Engineer: The surface this binder covers is mostly beta strand, with some neighbouring loops and a little helix. It belongs to a DUF1827 domain-containing protein from Ligilactobacillus.

The target sequence, possibly one domain of that protein, is: MIQRELIASPVHFIKVYTLGNSKVVYKKKHDFSEIVISNKIRPITQKEIDFVKTKLLADKAADATVTAQGNLVEINLEN

The starting minibinder, 91 residues long, is: HRRLLLVFFEVLEEAGGSLFVATLVLPADMDRREARRARRDLRRFRRAIDRGIRRLARRGVSPERLAQIRENAEDLFAMIEAYIERQAAAQ

Computed backbone of the complex, before any changes:
């Protein structure tokens, strides 16, 4: 019996979360993943950053790079 | 296999539970017929989110939070519409 290899196409996604009054946009592309946390009226808290890393990246959270700029946080993970 | 764009909209409470989620699946490369289907699917996606927001309103979610949820959804709808237009124009 010859087992066929499955050739998976790259899967892209966009996930938008509303977390309290903050917005989270998670985009996954072939070569990397990007999460942007934003809030119009206050800085992003460390609790929000930690929550997002754990919920969205799970065991890959340690490999992600975080750039925080007050009301906006970028979390990047290279694949 | 076909390349896909998977779209999720999810409203979370601060405790980490999901209040609702809506999903949409689009092909990465679309001909004119597929773009028409994608727009129909986007209308269904909009309606699903409308129902979710109304359900949250009945549960007593504040008008301010509902407005934020709506704003985030409208931003996503605009992004999806632009994506469909670009894909169809590439044909």
């Amino acid at each position: 019996m010859i087992q066929r290899e499955l050739i998976a196409s790259p899967v892209h996604f966009i996930k938008v979360y509303t977390l309290g009054n903050s917005k989270v946009v998670y985009k996954k592309k072939h070569d990397f993943s990007e999460i942007v946390i934003s809030n119009k009226i206050r800085p992003i808290t460390q609790k929000e950053i930690d929550f997002v890393k754990t919920k969205l990246l799970a065991d890959k959270a340690a490999d992600a790079t975080v750039t925080a700029q007050g009301n906006l946080v970028e979390i990047n993970l290279e694949n | 296999h076909r390349r896909l764009l998977l779209v999720f909209f999810e409203v979370l409470e601060e405790a980490g539970g999901s209040l609702f989620v809506a999903t949409l699946v689009l092909p990465a490369d679309m001909d004119r017929r597929e773009a028409r289907r994608a727009r129909r699917d986007l209308r269904r996606f909009r309606r699903a989110i409308d129902r979710g927001i109304r359900r949250l309103a009945r549960r007593g979610v504040s008008p301010e939070r509902l407005a934020q949820i709506r704003e985030n959804a409208e931003d996503l709808f605009a992004m999806i519409e632009a994506y469909i237009e670009r894909q169809a124009a590439a044909q």

Analyst: The structures and binding effects are all predicted, not measured, and may be mistaken. The binder's first strand pairs with a target strand through backbone hydrogen bonds, and its second helix lies alongside. Each design is compared with the reference, the best so far, which is initially the starting sequence.

Engineer: What happens with leucine in place of Arg2, a binder loop residue that only grazes target Ser9?

Analyst: Predicted binding is much weaker, and the binder has no reliable placement. So faint a contact does not explain so large a loss.

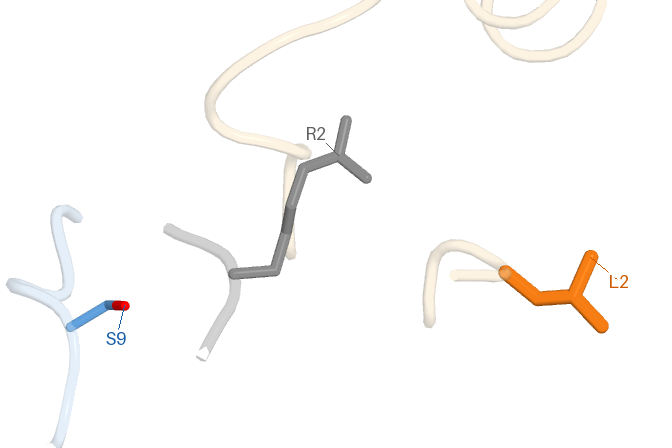
Leucine (orange) in place of binder Arg2 (gray), overlaid on the earlier pose, with target Ser9 in blue. Dashes in these pictures mark polar contacts in a single prediction; the discussion ignores those that don't recur across predictions.

Engineer: In the binder's first strand, Phe9 rests against target Val16. How about methionine in its place?

Analyst: That mutation is predicted to weaken binding. The bound arrangement is uncertain, but a flexible side chain may fill this space less well than an aromatic ring.

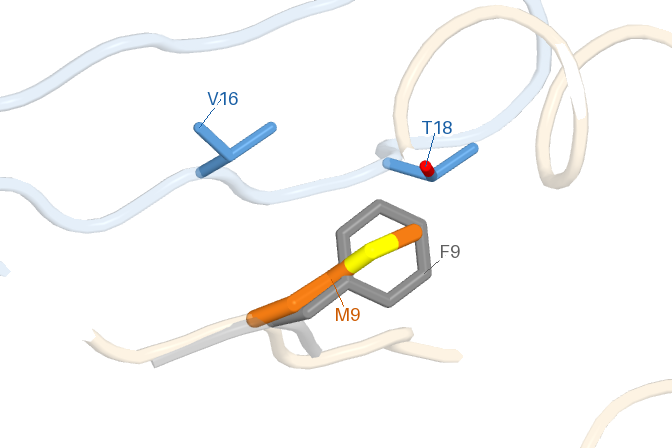
Methionine in place of binder Phe9, with target Val16 and Thr18.

Engineer: And aspartate in place of Asn72, on the second helix? The asparagine hydrogen-bonds to target Thr18 and touches Lys23.

Analyst: Predicted binding is weaker, with no dependable model of the complex. Aspartate has a similar shape, but it is charged and lacks the amide's hydrogen-bond donor, which may matter beside target Thr18.

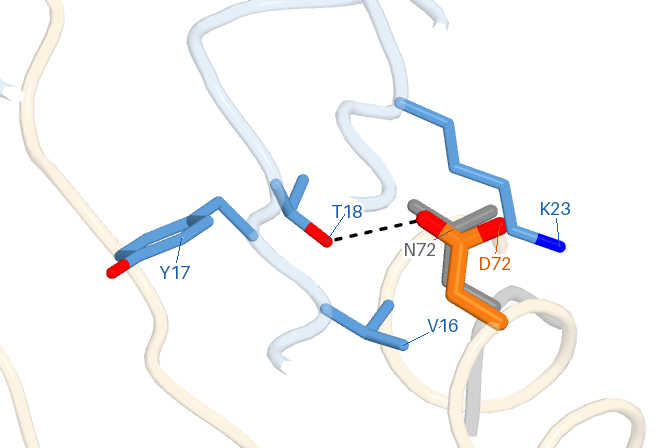
Aspartate in place of binder Asn72, with target Val16, Tyr17, Thr18 and Lys23.

Engineer: Suppose that same aspartate comes with glycine in place of Phe8, which lies against target Lys15 and makes backbone bonds to Ile14 and Val16.

Analyst: Predicted binding is about the same, so the reference stays. Gly8 keeps the backbone bonds without the lysine contact, while Asp72 touches target Thr18 and Lys23 without the hydrogen bond. Since aspartate alone is unfavorable, glycine appears to offset its cost.

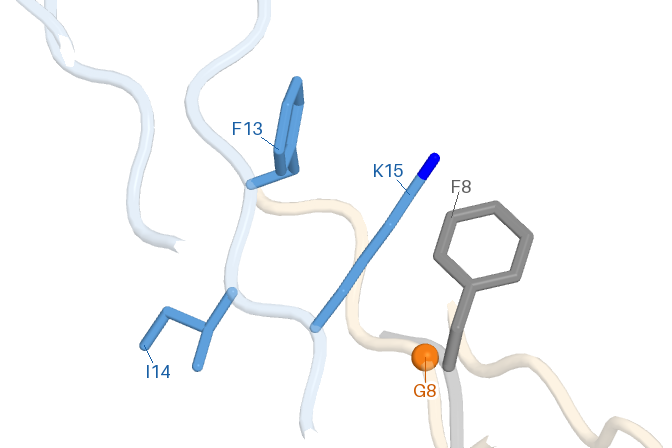
Glycine in place of binder Phe8, with target Phe13, Ile14 and Lys15.

Engineer: What about serine in place of Val11, which sits against target Thr18?

Analyst: It is predicted to weaken binding, and no clear pose emerges. Valine's branched, nonpolar side chain suits a strand, so serine may sacrifice both packing and strand stability.

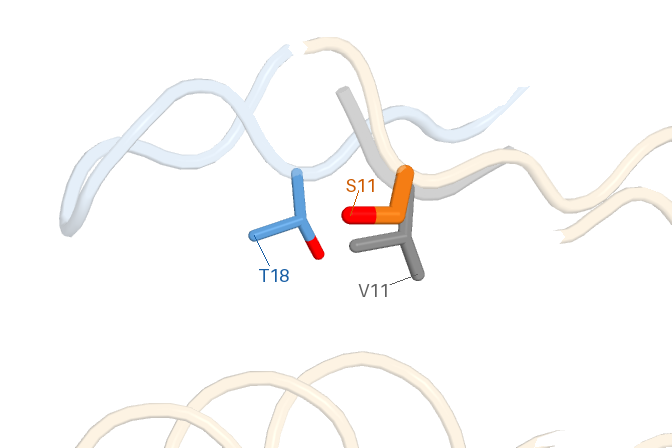
Serine in place of binder Val11, with target Thr18.

Engineer: Back at the contact with target Val16, what does asparagine in place of Phe9 do?

Analyst: Predicted binding is weaker, and the placement is unresolved. With both methionine and asparagine falling short, the position seems to prefer a large, rigid hydrophobic group.

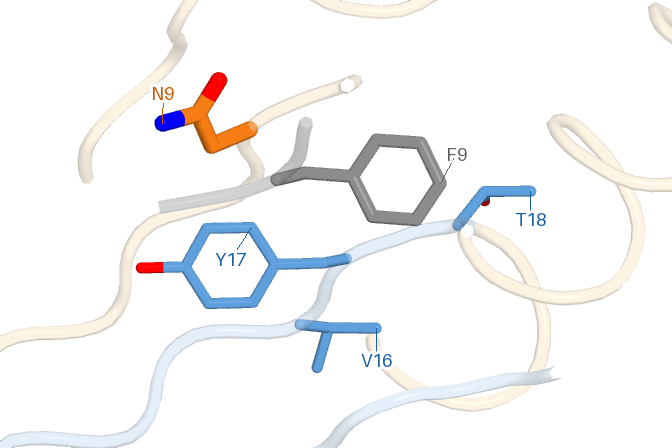
Asparagine in place of binder Phe9, with target Val16, Tyr17 and Thr18.

Engineer: Binder Glu10 touches target Tyr17 and makes backbone bonds to Val16 and Thr18. How does arginine in its place fare?

Analyst: It is predicted to weaken binding greatly, leaving no trustworthy pose. Reversing the charge may be costly on a target surface with several lysines, though that is only an inference.

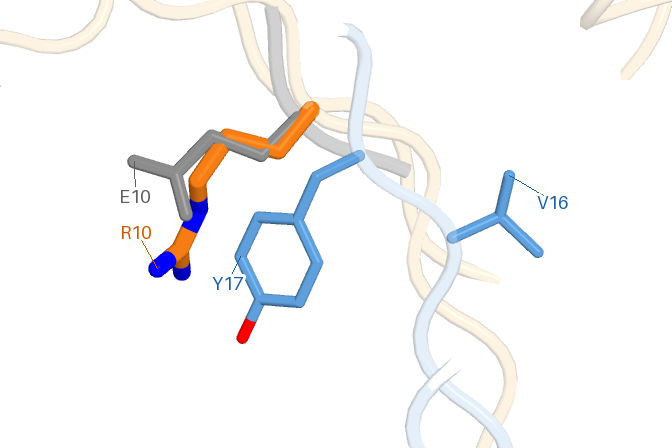
Arginine in place of binder Glu10, with target Val16 and Tyr17.

Engineer: And glutamate in place of Phe8, the ring against target Lys15?

Analyst: Predicted binding is essentially unchanged, and the mutation is not kept. Glu8 retains the lysine contact and backbone bonds, while binder Leu6 loses touch with target Val11. The ring seems dispensable, and a negative charge brings no evident gain.

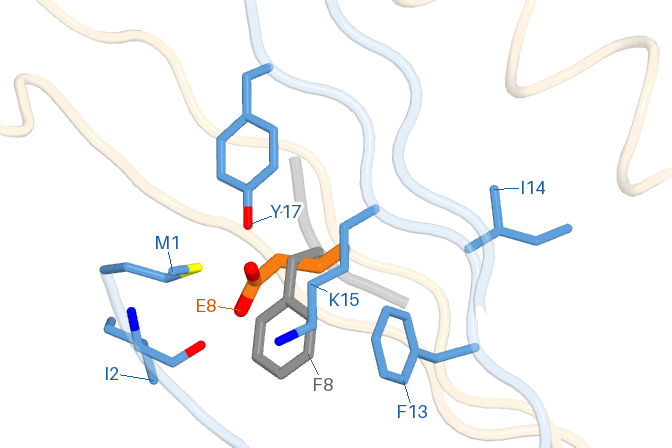
Glutamate in place of binder Phe8, with target residues including Ile14, Lys15 and Tyr17.

Engineer: Binder Asp75 forms a salt bridge with target Lys23. What if leucine takes its place?

Analyst: Predicted binding is weaker. The new contacts are uncertain, but leucine cannot pair with a charge, so losing the bridge is the likely cause.

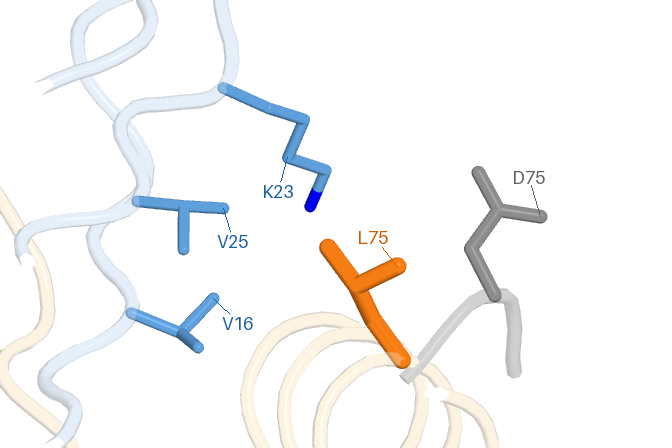
Leucine in place of binder Asp75, with target Val16, Lys23 and Val25.

Engineer: What about glycine in place of Phe8 by itself, removing the side chain that meets target Lys15?

Analyst: This is predicted to strengthen binding, and the design becomes the reference. Gly8 keeps its backbone bonds to target Ile14 and Val16, although binder Leu4 loses its bond to target His12, and binder Leu6 its contact with target Val11. Those losses don't explain a gain. Perhaps having no side chain lets the strands settle in a way that phenylalanine and glutamate do not.

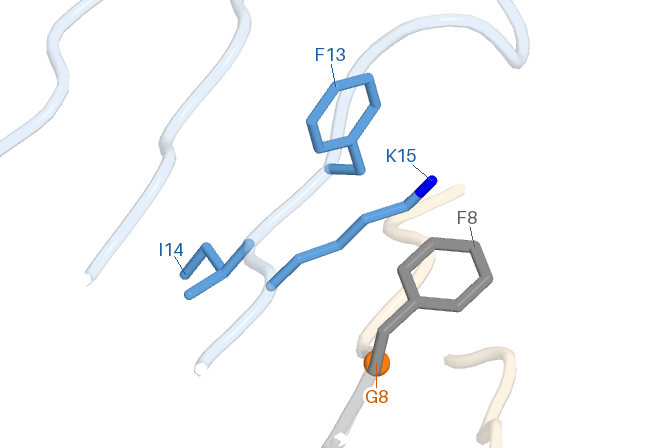
Glycine in place of binder Phe8, with target Phe13, Ile14 and Lys15.

Engineer: With Gly8 carried forward, how about glutamate in place of Val21? That second-strand residue has no consistent contact with the target.

Analyst: Predicted binding is far weaker, with no settled pose. The valine may support the binder's own fold, which a charged group could disturb.

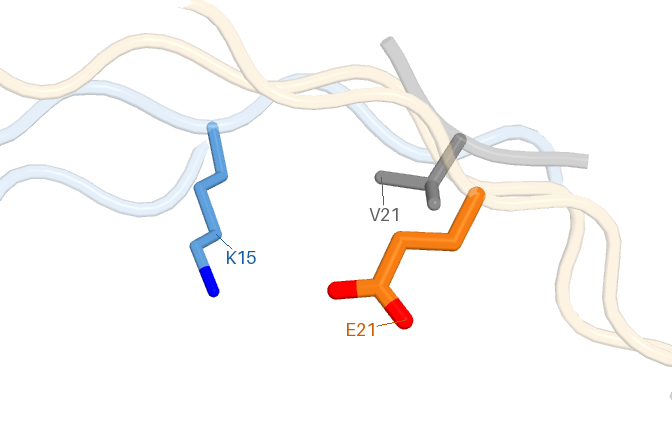
Glutamate in place of binder Val21, with target Lys15.

Engineer: And asparagine in place of Val11, which in this reference only brushes target Thr18?

Analyst: The mutation is predicted to weaken binding. Asn11 brushes the same threonine, and binder Arg3 and Leu4 even gain hydrogen bonds to target His12, so the contacts don't account for it. As with serine, a polar residue may support the strand less well than valine.

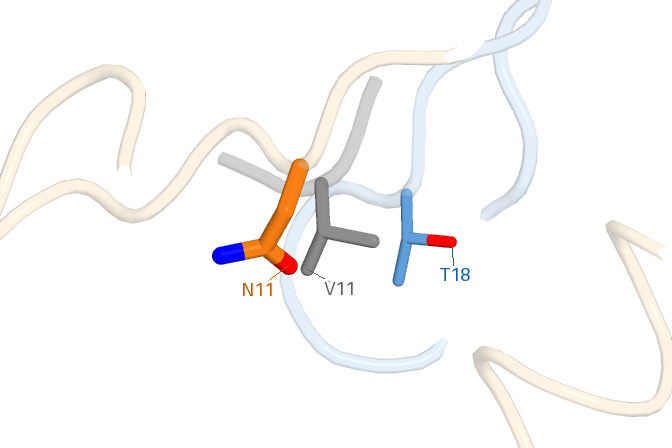
Asparagine in place of binder Val11, with target Thr18.

Engineer: Consider proline in place of Glu14 together with aspartate in place of Asn72. The loop glutamate skims target Leu19 and Phe51, and the asparagine bonds to target Thr18 and touches Lys23.

Analyst: Predicted binding is weaker. Pro14 skims target Leu19 and Gly20, while Asp72 keeps both neighbours but loses the hydrogen bond. Given the earlier designs, aspartate could explain the decline, leaving proline's effect unclear.

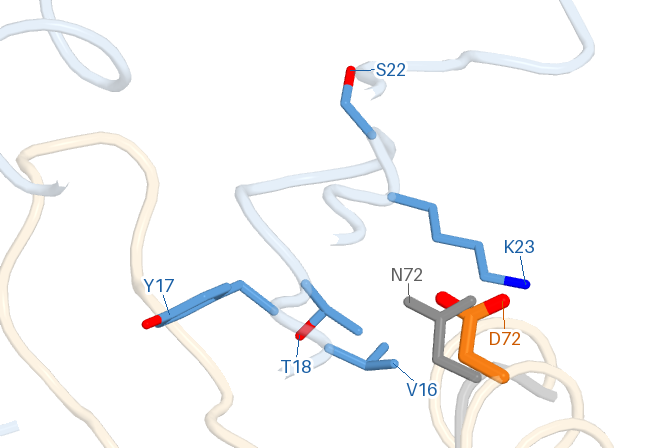
Aspartate in place of binder Asn72, with target residues including Thr18, Ser22 and Lys23.

Engineer: What of aspartate in place of Glu13, plus glutamate in place of Tyr83? Glu13 lightly touches target Leu19 and Phe51, and Tyr83, on the second helix, has no regular target partner.

Analyst: Predicted binding is stronger, and both mutations enter the reference. Asp13 grazes only target Leu19, and Glu83 still has no regular partner. Binder Leu76 gains contact with target Ile14, while binder Gln68 loses target Asn21. A small helix adjustment is possible, but neither mutation can be credited alone.

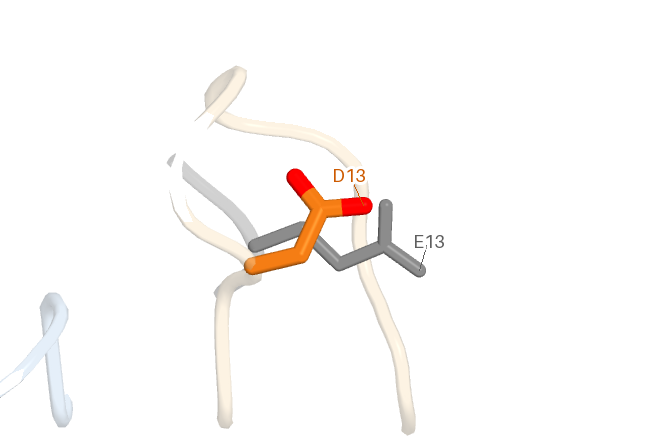
Aspartate in place of binder Glu13, with no target residue near enough to show.

Engineer: How about phenylalanine in place of Leu5 with alanine in place of Leu76? Leu5 lies against target Val11, His12 and Phe13, and Leu76 against target Ile14 and Val16.

Analyst: Together they are predicted to weaken binding. Phe5 meets target His12, Phe13 and Ile14, but Ala76 reaches only Val16, and binder Met79 also loses target Ile14. Thinner hydrophobic packing from the helix is a plausible cause, though the two effects cannot be separated.

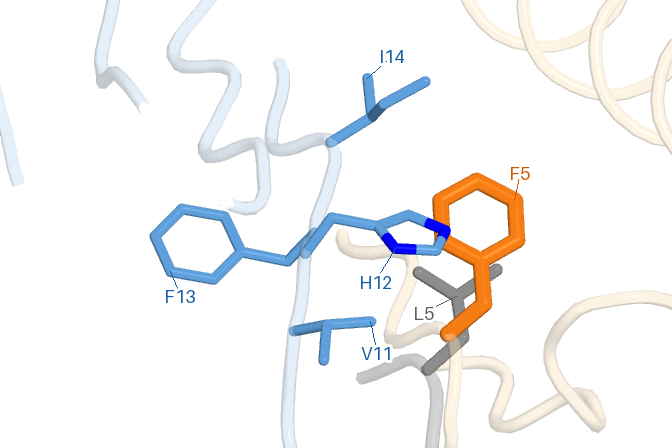
Phenylalanine in place of binder Leu5, with target Val11, His12, Phe13 and Ile14.

Engineer: And serine in place of Leu5 alone, at that patch of target Val11, His12 and Phe13?

Analyst: Predicted binding is much weaker. The binder adopts a different pose, in which Ser5 makes no lasting target contact. Leucine's nonpolar bulk probably anchors this end of the strand.

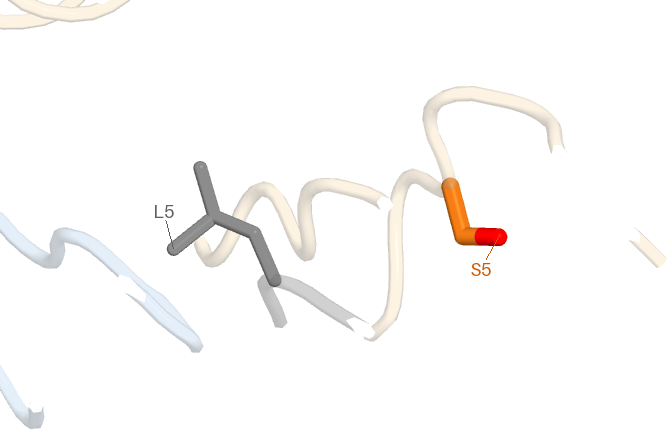
Serine in place of binder Leu5, with the old binder overlaid on the new pose and no target residue near enough to show.

Engineer: Binder Leu12 contacts target Tyr17 and Leu19 and makes a backbone bond to Thr18. What does phenylalanine in its place do?

Analyst: It is predicted to strengthen binding, giving a new reference. Phe12 keeps those interactions and also reaches Phe51 and Lys55 on the target's helix. The larger ring likely fills the space between strand and helix more completely.

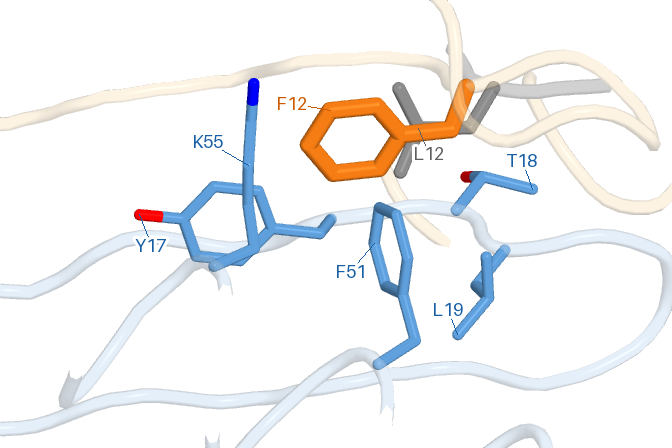
Phenylalanine in place of binder Leu12, with target Tyr17, Thr18, Leu19, Phe51 and Lys55.

Engineer: What about isoleucine in place of Leu6 and valine in place of Glu10? Both old residues pair with the target backbone, and they touch target Phe13 and Tyr17 respectively.

Analyst: Predicted binding is stronger, so both are carried forward. Their backbone bonds persist, Val10 still meets target Tyr17, and Ile6 loses the Phe13 contact. Binder Leu4 gains a backbone bond to target Pro10. Both new side chains branch at the beta carbon, which favors strands and may steady the pairing, but their separate shares are unknown.

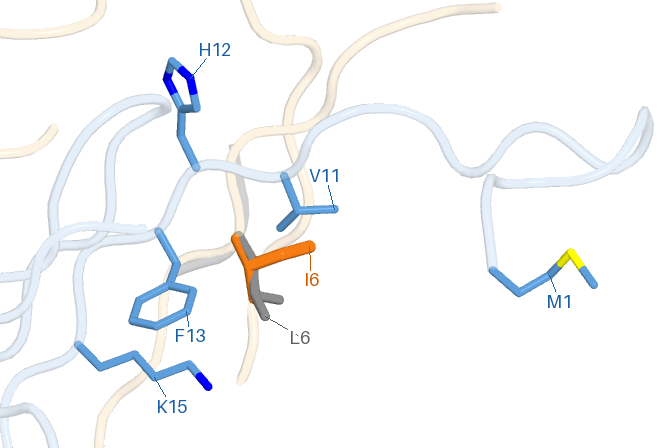
Isoleucine in place of binder Leu6, with target residues including Val11, His12 and Phe13.

Engineer: And isoleucine in place of Phe12, which touches target Tyr17, Leu19, Phe51 and Lys55?

Analyst: Predicted binding is about level, so phenylalanine stays. Ile12 keeps the backbone bond and all those neighbours except Lys55, while binder Leu4 loses its bond to target Pro10. An aromatic ring seems unnecessary if the side chain still packs well against target Phe51.

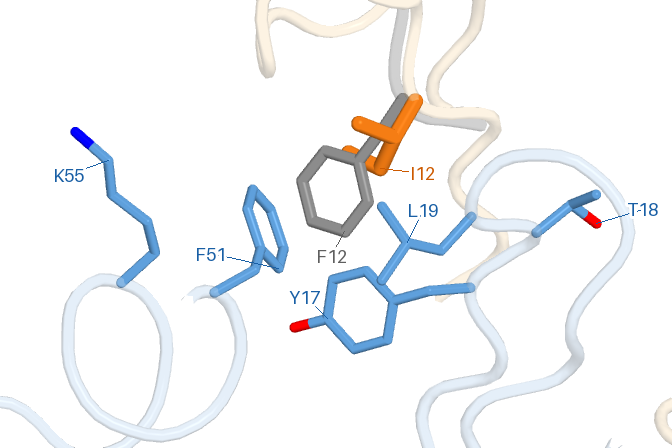
Isoleucine in place of binder Phe12, with target Tyr17, Thr18, Leu19, Phe51 and Lys55.

Engineer: Which design comes out best overall?

Analyst: The one carrying Ile6, Gly8, Val10, Phe12, Asp13 and Glu83. Its predicted binding is far stronger than the starting design's, and its interface is modelled with confidence.

Its sequence is: HRRLLIVGFVVFDEAGGSLFVATLVLPADMDRREARRARRDLRRFRRAIDRGIRRLARRGVSPERLAQIRENAEDLFAMIEAEIERQAAAQ

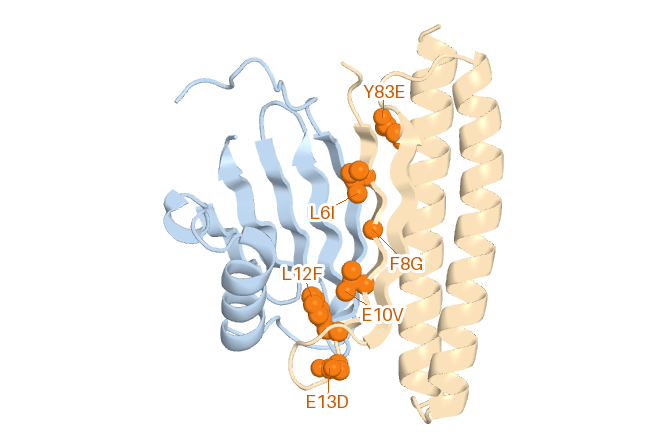
The whole final complex, with the target pale blue, the binder pale orange and side chains that differ from the start as orange spheres.

Engineer: So what does this target want from a binder?

Analyst: The predictions favor a strand whose backbone pairs with target Pro10, His12, Ile14, Val16 and Thr18. Along that binder strand, they favor leucine at 5, phenylalanine at 9, valine at 11 and glycine at 8. Position 12 suits phenylalanine or isoleucine, reaching target Tyr17, Leu19 and Phe51. Binder Ile6 and Val10 are supported only as a pair, as are Asp13 and Glu83.

On the binder's helix, the favored arrangement has Asn72 hydrogen-bonding to target Thr18, and Asp75 and Glu71 forming salt bridges with target Lys23 and Lys40 respectively. Nonpolar Leu76, Met79 and Ile80 together cover target Ile14, Val16 and Val25.

The predictions argue against small polar residues at binder positions 5, 9 and 11, methionine at 9, arginine at 10, aspartate at 72 and leucine at 75. They also favor keeping binder Arg2 and Val21, since a residue with little target contact can still be costly to replace.